# Fitting a minibinder to an acidic, aromatic face of a Jeotgalicoccus Aha1-family protein

This site on an activator of Hsp90 ATPase 1 family protein from Jeotgalicoccus posed a mixed chemical problem. Its carboxylates, which are costly to bury unpaired, lay beside aromatic rings and methionines that suit nonpolar partners. A 70-residue minibinder had to accommodate both.

Target sequence: MQVSYHTDHDSAYQKLITDVAARPDDIFPLLGTTLGVQQWFPELSVRGGDVITFGHGTQDEEDCEIFKYENPKVLHFEWYGGEIEFLLEENEDSSKIMLNQRLPLDTEYLSQDFGGWQHHFKSIKSIAEGGKALEMDMDEFEHTKKDIEANLDK

Starting binder: RRGRRREERRREMERELEEVRERALEKAAQSDGDLAEKVEEVYKQAKFFFNVNQPTSYEEMFEKLKALLD

Predicted structure:
């Protein structure tokens, strides 16, 4: 997984890139469907191409607008006042996938959310290649969070 | 600003988690053996699920942590 960061006046950004030993048509259902997304993020549900709902049926229920739903190439949606964009590119029998994330600089759990999406991105790759969502590793997560904070402090 | 409600909820969850951890460690200090290790193990699991924003899995671990106070 390749990772890069930048900031502007209002927001922090991360970009994640990896190769996946699966085609875009086999990966996109993991992102753009409720059954697929809940394999790696149980609290999300997807309603057509219009909205992703966090915490459906709970007191914390909140809808995230889908900005673009282009199966099997693009899923782009609102998240925590920022955005998540998945881009899938086919290379023969595999894919290159990219996650672009932006969060407002004043987001309280910014480094945790960036680290969480890095964890989710690795889980998506694992599942798409016939594995399972990644198990927790708090030591690895803490190292990732520290790296994020060091890169964004500049 | 969107997402503020989830931030407020996460802030509350974090405060509750740290309070329960502190109480469990205080109780563990009064006992022999490995209770403190068990507390820290369960705390790390809850903290991980908190950090990756998976409150269903978080709640399961948080309840286990609270059970160590019994």

Every structure and binding effect here was computed rather than measured. Each step made replacements in the parent, meaning the best binder up to that point.

## Helix 1 and the end of helix 2

With E14P+F48M+Q54D, predicted binding fell sharply, and no reliable pose emerged. In the parent, E14 hydrogen-bonded to target Y109, F48 lay against target H119, M136, M138 and F141, and loop residue Q54 hydrogen-bonded to the target's W40 backbone. Proline can disrupt a helix, methionine lacks a ring and aspartate adds charge, so any could have contributed.

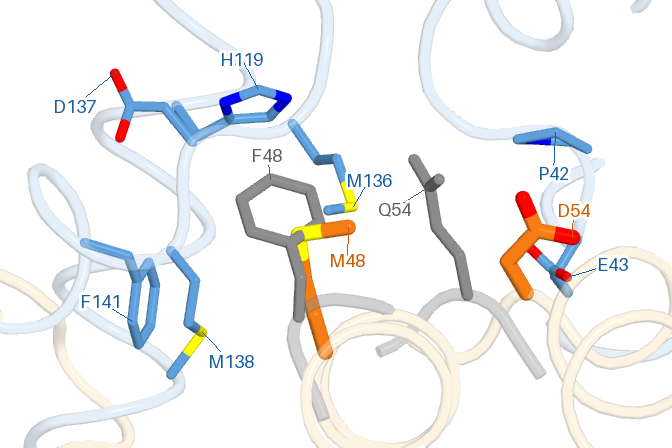
F48M and Q54D overlaid on the parent's pose near target P42, E43, H119 and F141, with old side chains gray, new ones orange and target residues blue. In every panel, a dashed line is a polar contact in that particular model; only those that persist from model to model count as bonds in the text.

The outcome of R9N+E14I+N53E was a far less stable modelled complex. The binder shifted pose, losing R9's salt bridge to target D60 and the hydrogen bonds from E14 and N53 to target Y109 and Y80. None of the new residues found a lasting partner, and the added net negative charge probably suited this acidic surface poorly.

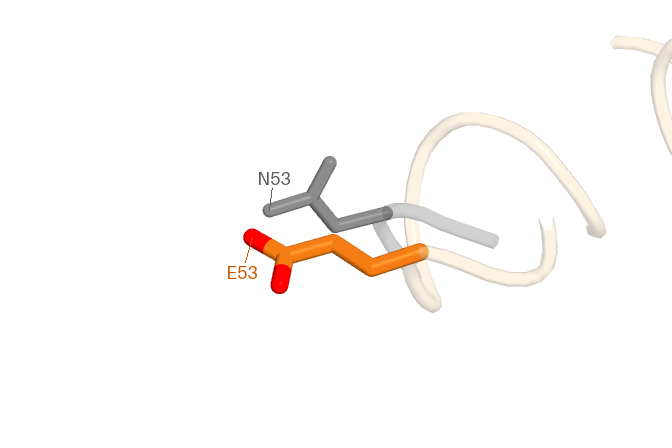
N53E, with the parent overlaid on the variant's pose and no target residue near enough to draw.

When the binder took on K44N, the result was a loss of predicted binding. This helix 2 position still touched target M138, and binder F49 gained target M136, but V52 and Q54 slipped off target H119 and P42. Removing a positive charge near target D139 may have mattered.

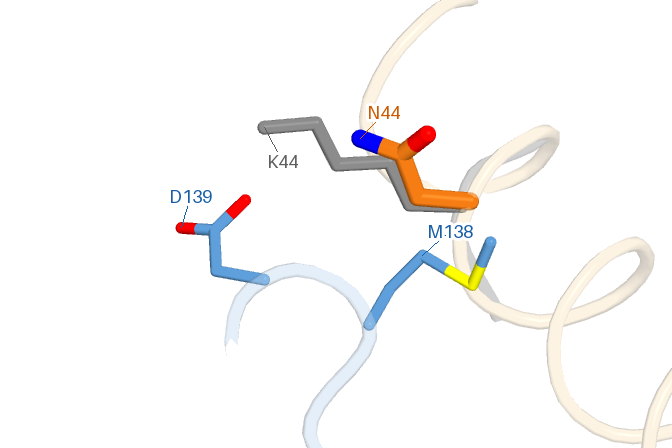
K44N beside target M138 and D139.

With E7T+V52R+N53R, predicted binding dropped steeply and the binder could not be placed with confidence. E7 and N53 had both touched target Y80, while V52 sat against target G116, H119 and F141. Adjacent arginines may have been too bulky there, though neither was tested alone.

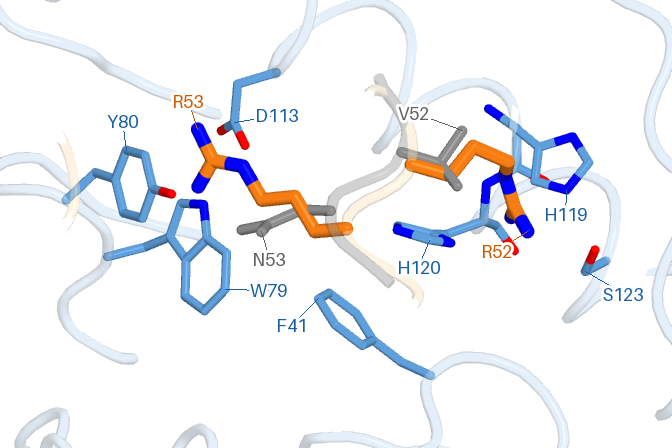
V52R and N53R overlaid on the parent's pose near target F41, Y80, H119 and H120.

## The basic N-terminus and the contacts around target Y109

R2K+N51L strongly destabilized the predicted complex. K2, in the N-terminal loop, gained a salt bridge to target E78, and L51 added target Q112 and M138 to the asparagine's contact with F141. However, binder R10, E14 and F48 lost their packing on target Y80, Y109 and D137, respectively. Those losses may have outweighed the local gains.

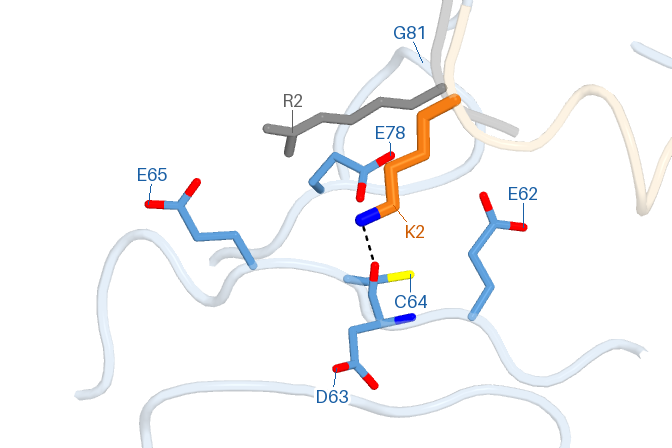
R2K among target E62, D63 and E78.

Giving the binder R6Q+R10D brought a large loss of predicted binding, with no dependable pose. These helix 1 arginines had formed salt bridges to target E62 and D113, and both leaned on target Y80. Neutralizing one and reversing the other's charge probably traded attraction for repulsion.

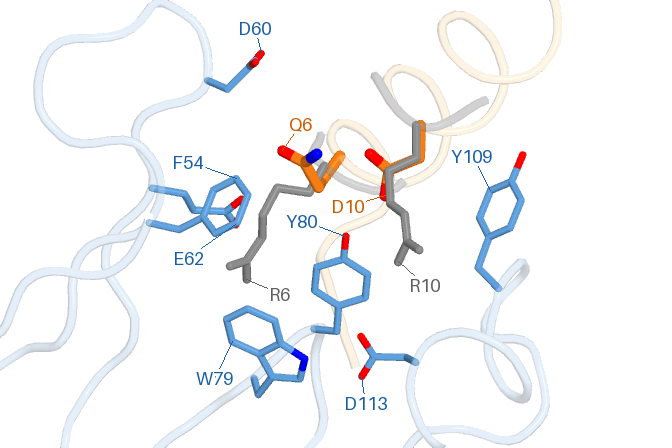
R6Q and R10D overlaid on the parent's pose near target E62, Y80, Y109 and D113.

With R2K+R10L+V52I, predicted binding went up, and this variant became the parent. K2 again paired with target E78. L10 gave up the bridge to target D113 but kept packing on Y109, a suitable partner for leucine. I52 packed against target G116, H120 and F141, and binder F50 gained a backbone hydrogen bond to target Q112. No single replacement could be credited, but the D113 bridge was evidently dispensable in this combination.

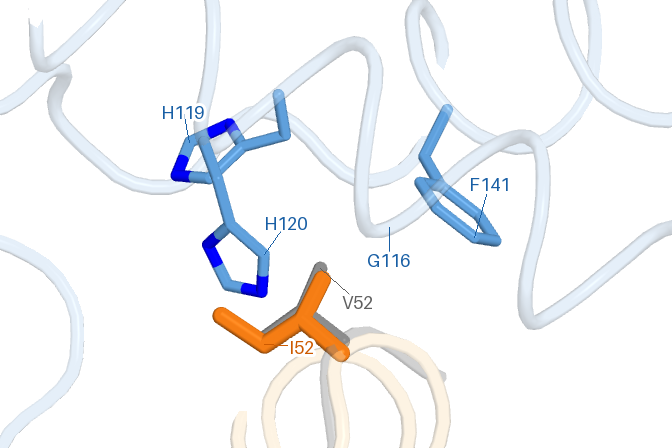
V52I against target G116, H119, H120 and F141.

The outcome of E7Y was a less stable modelled complex. E7 had sat close to the like charge of target E108, so removing it looked reasonable. Yet it also hydrogen-bonded to that residue's backbone and packed on target Y80. Tyrosine only packed on target T107 and E108, and binder R1 lost its bridge to target D106. The glutamate's contacts apparently repaid the repulsion.

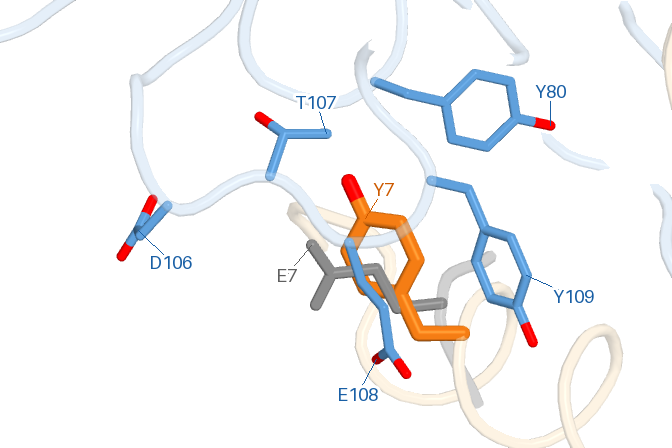
E7Y near target Y80, D106, T107 and E108.

When the binder took on R11Q, predicted binding hardly changed, and the parent was kept. Glutamine exchanged the salt bridge to target E108 for a hydrogen bond and still packed on E108 and Y109, suggesting that a neutral polar group could serve here.

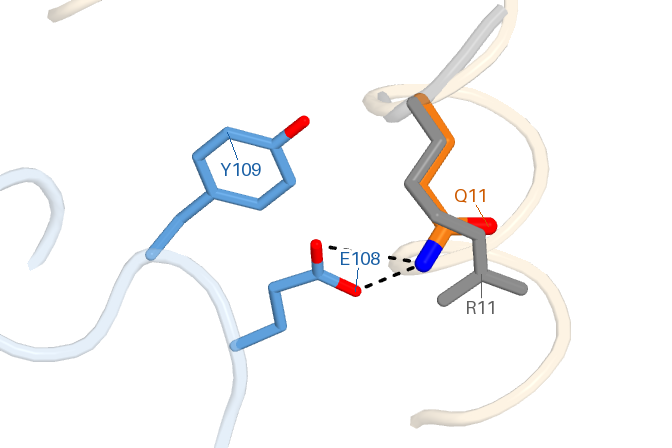
R11Q beside target E108 and Y109.

## Helix 2 and the target's aromatic patches

With F50L, predicted binding went down. The phenylalanine had packed on target Y109 and Q112, with a backbone hydrogen bond to Q112. Leucine held no stable contact, and binder R11 lost its packing on target E108 and Y109. A new hydrogen bond from binder N51 to target Q112 did not compensate. The ring's reach and flat face seemed to matter beyond hydrophobicity.

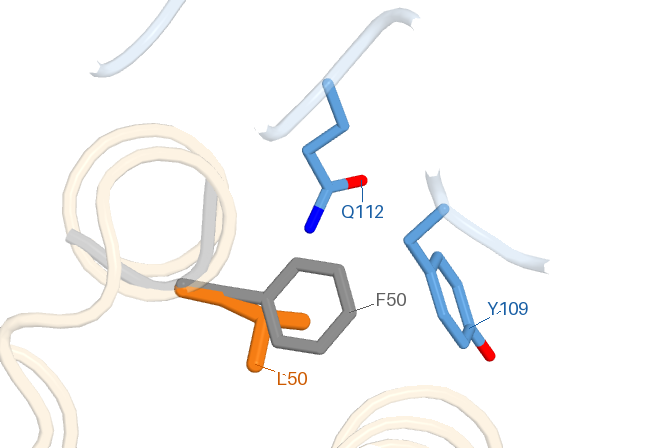
F50L next to target Y109 and Q112.

R6L+K44Y destabilized the predicted complex. L6 still packed on target F54 and Y80, and Y44 on target M138, but the salt bridges to target E62 and D139 disappeared, along with position 6's contact with target W79. Lost charge pairing was a plausible cause, though the blame could not be divided.

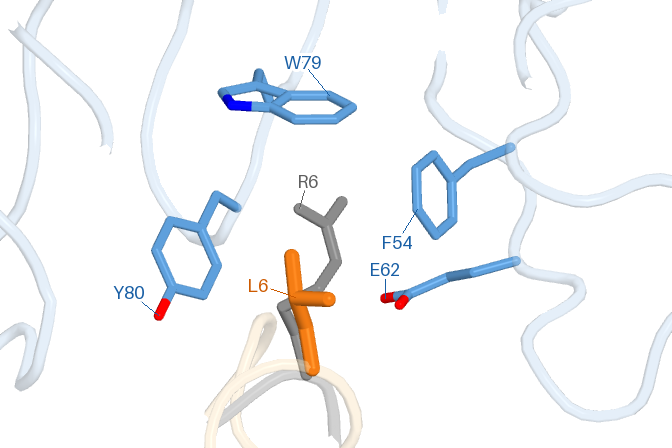
R6L among target F54, E62, W79 and Y80.

Giving the binder F48W+N51L improved predicted binding, and both were carried forward. W48 set a larger ring against target H119, M136, M138 and F141, while L51 added M138 to its contacts with Q112 and F141. Together they probably covered this nonpolar patch better, although binder I52 drew away from target G116 and H120. N51L, like R2K, had now appeared in both a loss and a gain, so its value may have depended on the accompanying residues.

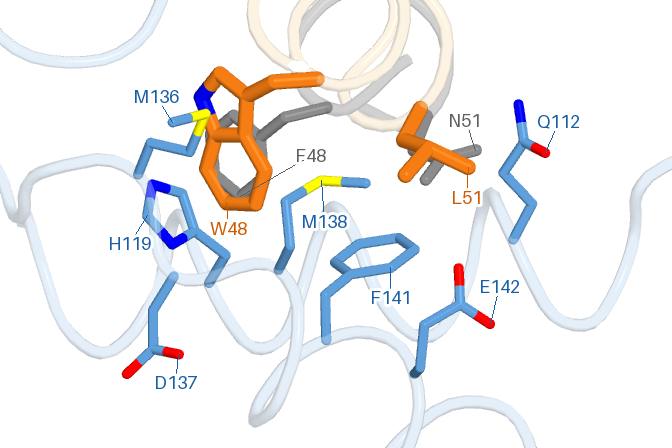
F48W and N51L against target Q112, H119, M136, M138 and F141.

With R6A+I52V, predicted binding fell sharply and no convincing pose remained. In this parent, R6 packed on target Y80, while I52 only grazed target F41, H119, H120 and F141. Valine had been compatible with the starting pose, which cast more suspicion on R6A without isolating it.

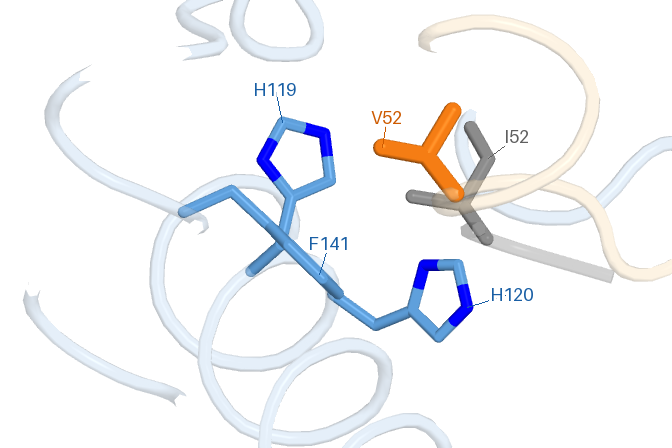
I52V overlaid on the parent's pose near target H119, H120 and F141.

## The start of helix 3 and the target's acidic loops

The outcome of E7S+P55A was a less stable modelled complex. Serine lost the hydrogen bond to the target's E108 backbone, and binder R1 and R4 lost their bridges to target D106. At the start of helix 3, alanine made a backbone hydrogen bond to target E43 but gave up proline's packing on E43, F54 and D60. Either change could have been responsible.

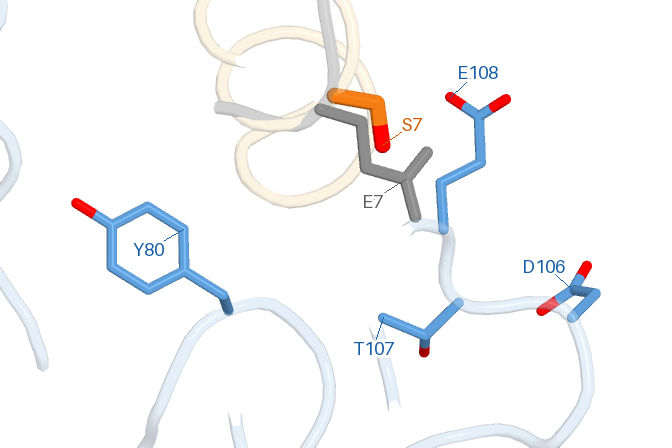
E7S near target Y80, D106, T107 and E108.

When the binder took on T56S, predicted binding improved, giving a new parent. Serine kept both the backbone and side-chain hydrogen bonds to target E43, so the contacts did not explain the gain.

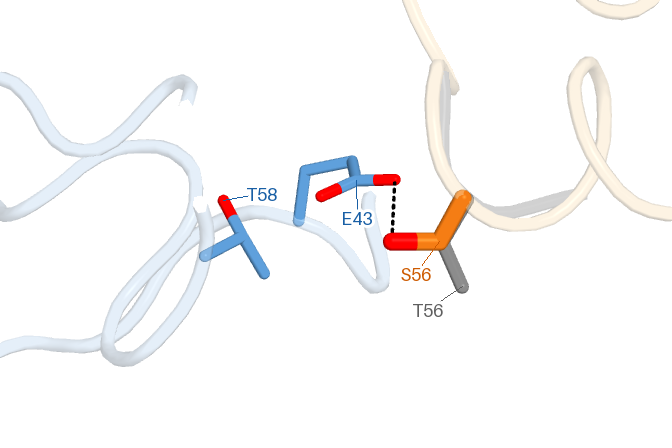
T56S beside target E43 and T58.

With E7D+Y58F, predicted binding stayed about level, and neither was kept. Aspartate preserved the hydrogen bond to the target's E108 backbone, though it lost packing on target Y80 and T107. That fitted the idea that this bond made a carboxylate useful here. Binder position 58 had no persistent target contact with either ring.

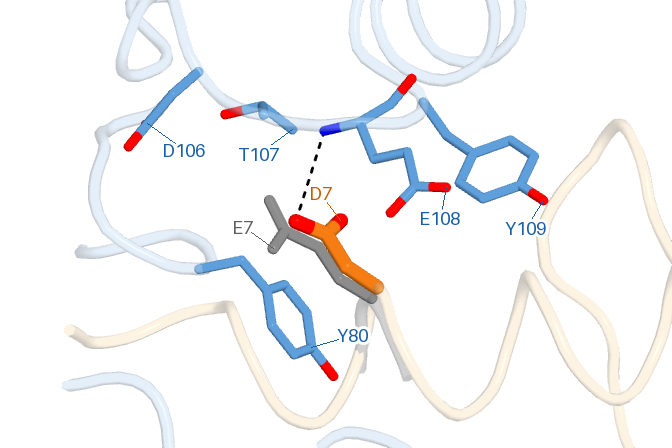
E7D near target Y80, T107, E108 and Y109.

## What the target wanted

The best design carried R2K+R10L+F48W+N51L+V52I+T56S. It had a confidently modelled interface and was predicted to bind far better than the start.

Final binder: RKGRRREERLREMERELEEVRERALEKAAQSDGDLAEKVEEVYKQAKWFFLINQPSSYEEMFEKLKALLD

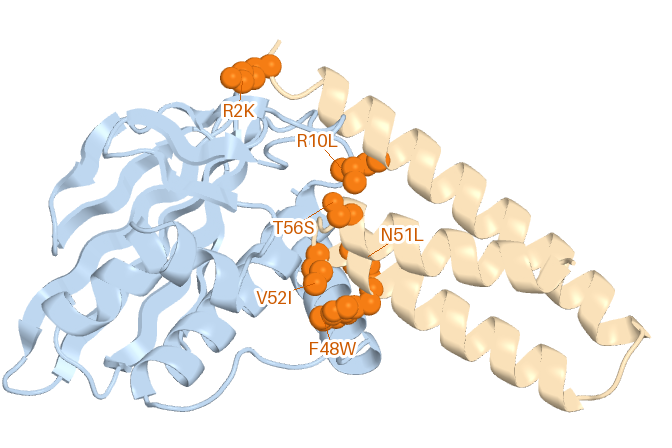
The final complex, with the target pale blue, the binder pale orange and side chains that differ from the start as orange spheres.

The predictions favored a nonpolar center with polar edges. On binder helix 2, that meant tryptophan at 48 together with leucine at 51 over target M138 and F141, and phenylalanine at 50 against target Y109 and Q112. On helix 1, L10 and E14 also met target Y109, while R6 lay on target F54 and Y80.

Around the edges, the favored design paired binder R1, K2 and R9 with target D106, E78 and D60. Position 11 accepted arginine or glutamine, and position 7 did best with a carboxylate bonded to the target's E108 backbone. Helix 3 began with P55 and S56 against target E43, with serine preferred over threonine.

The predictions disfavored leucine at 50, tyrosine at 7 and asparagine at 44. Every variant that replaced R6 or put a charge at 53 also fared worse, as did the one with proline in helix 1, although those changes always came with others.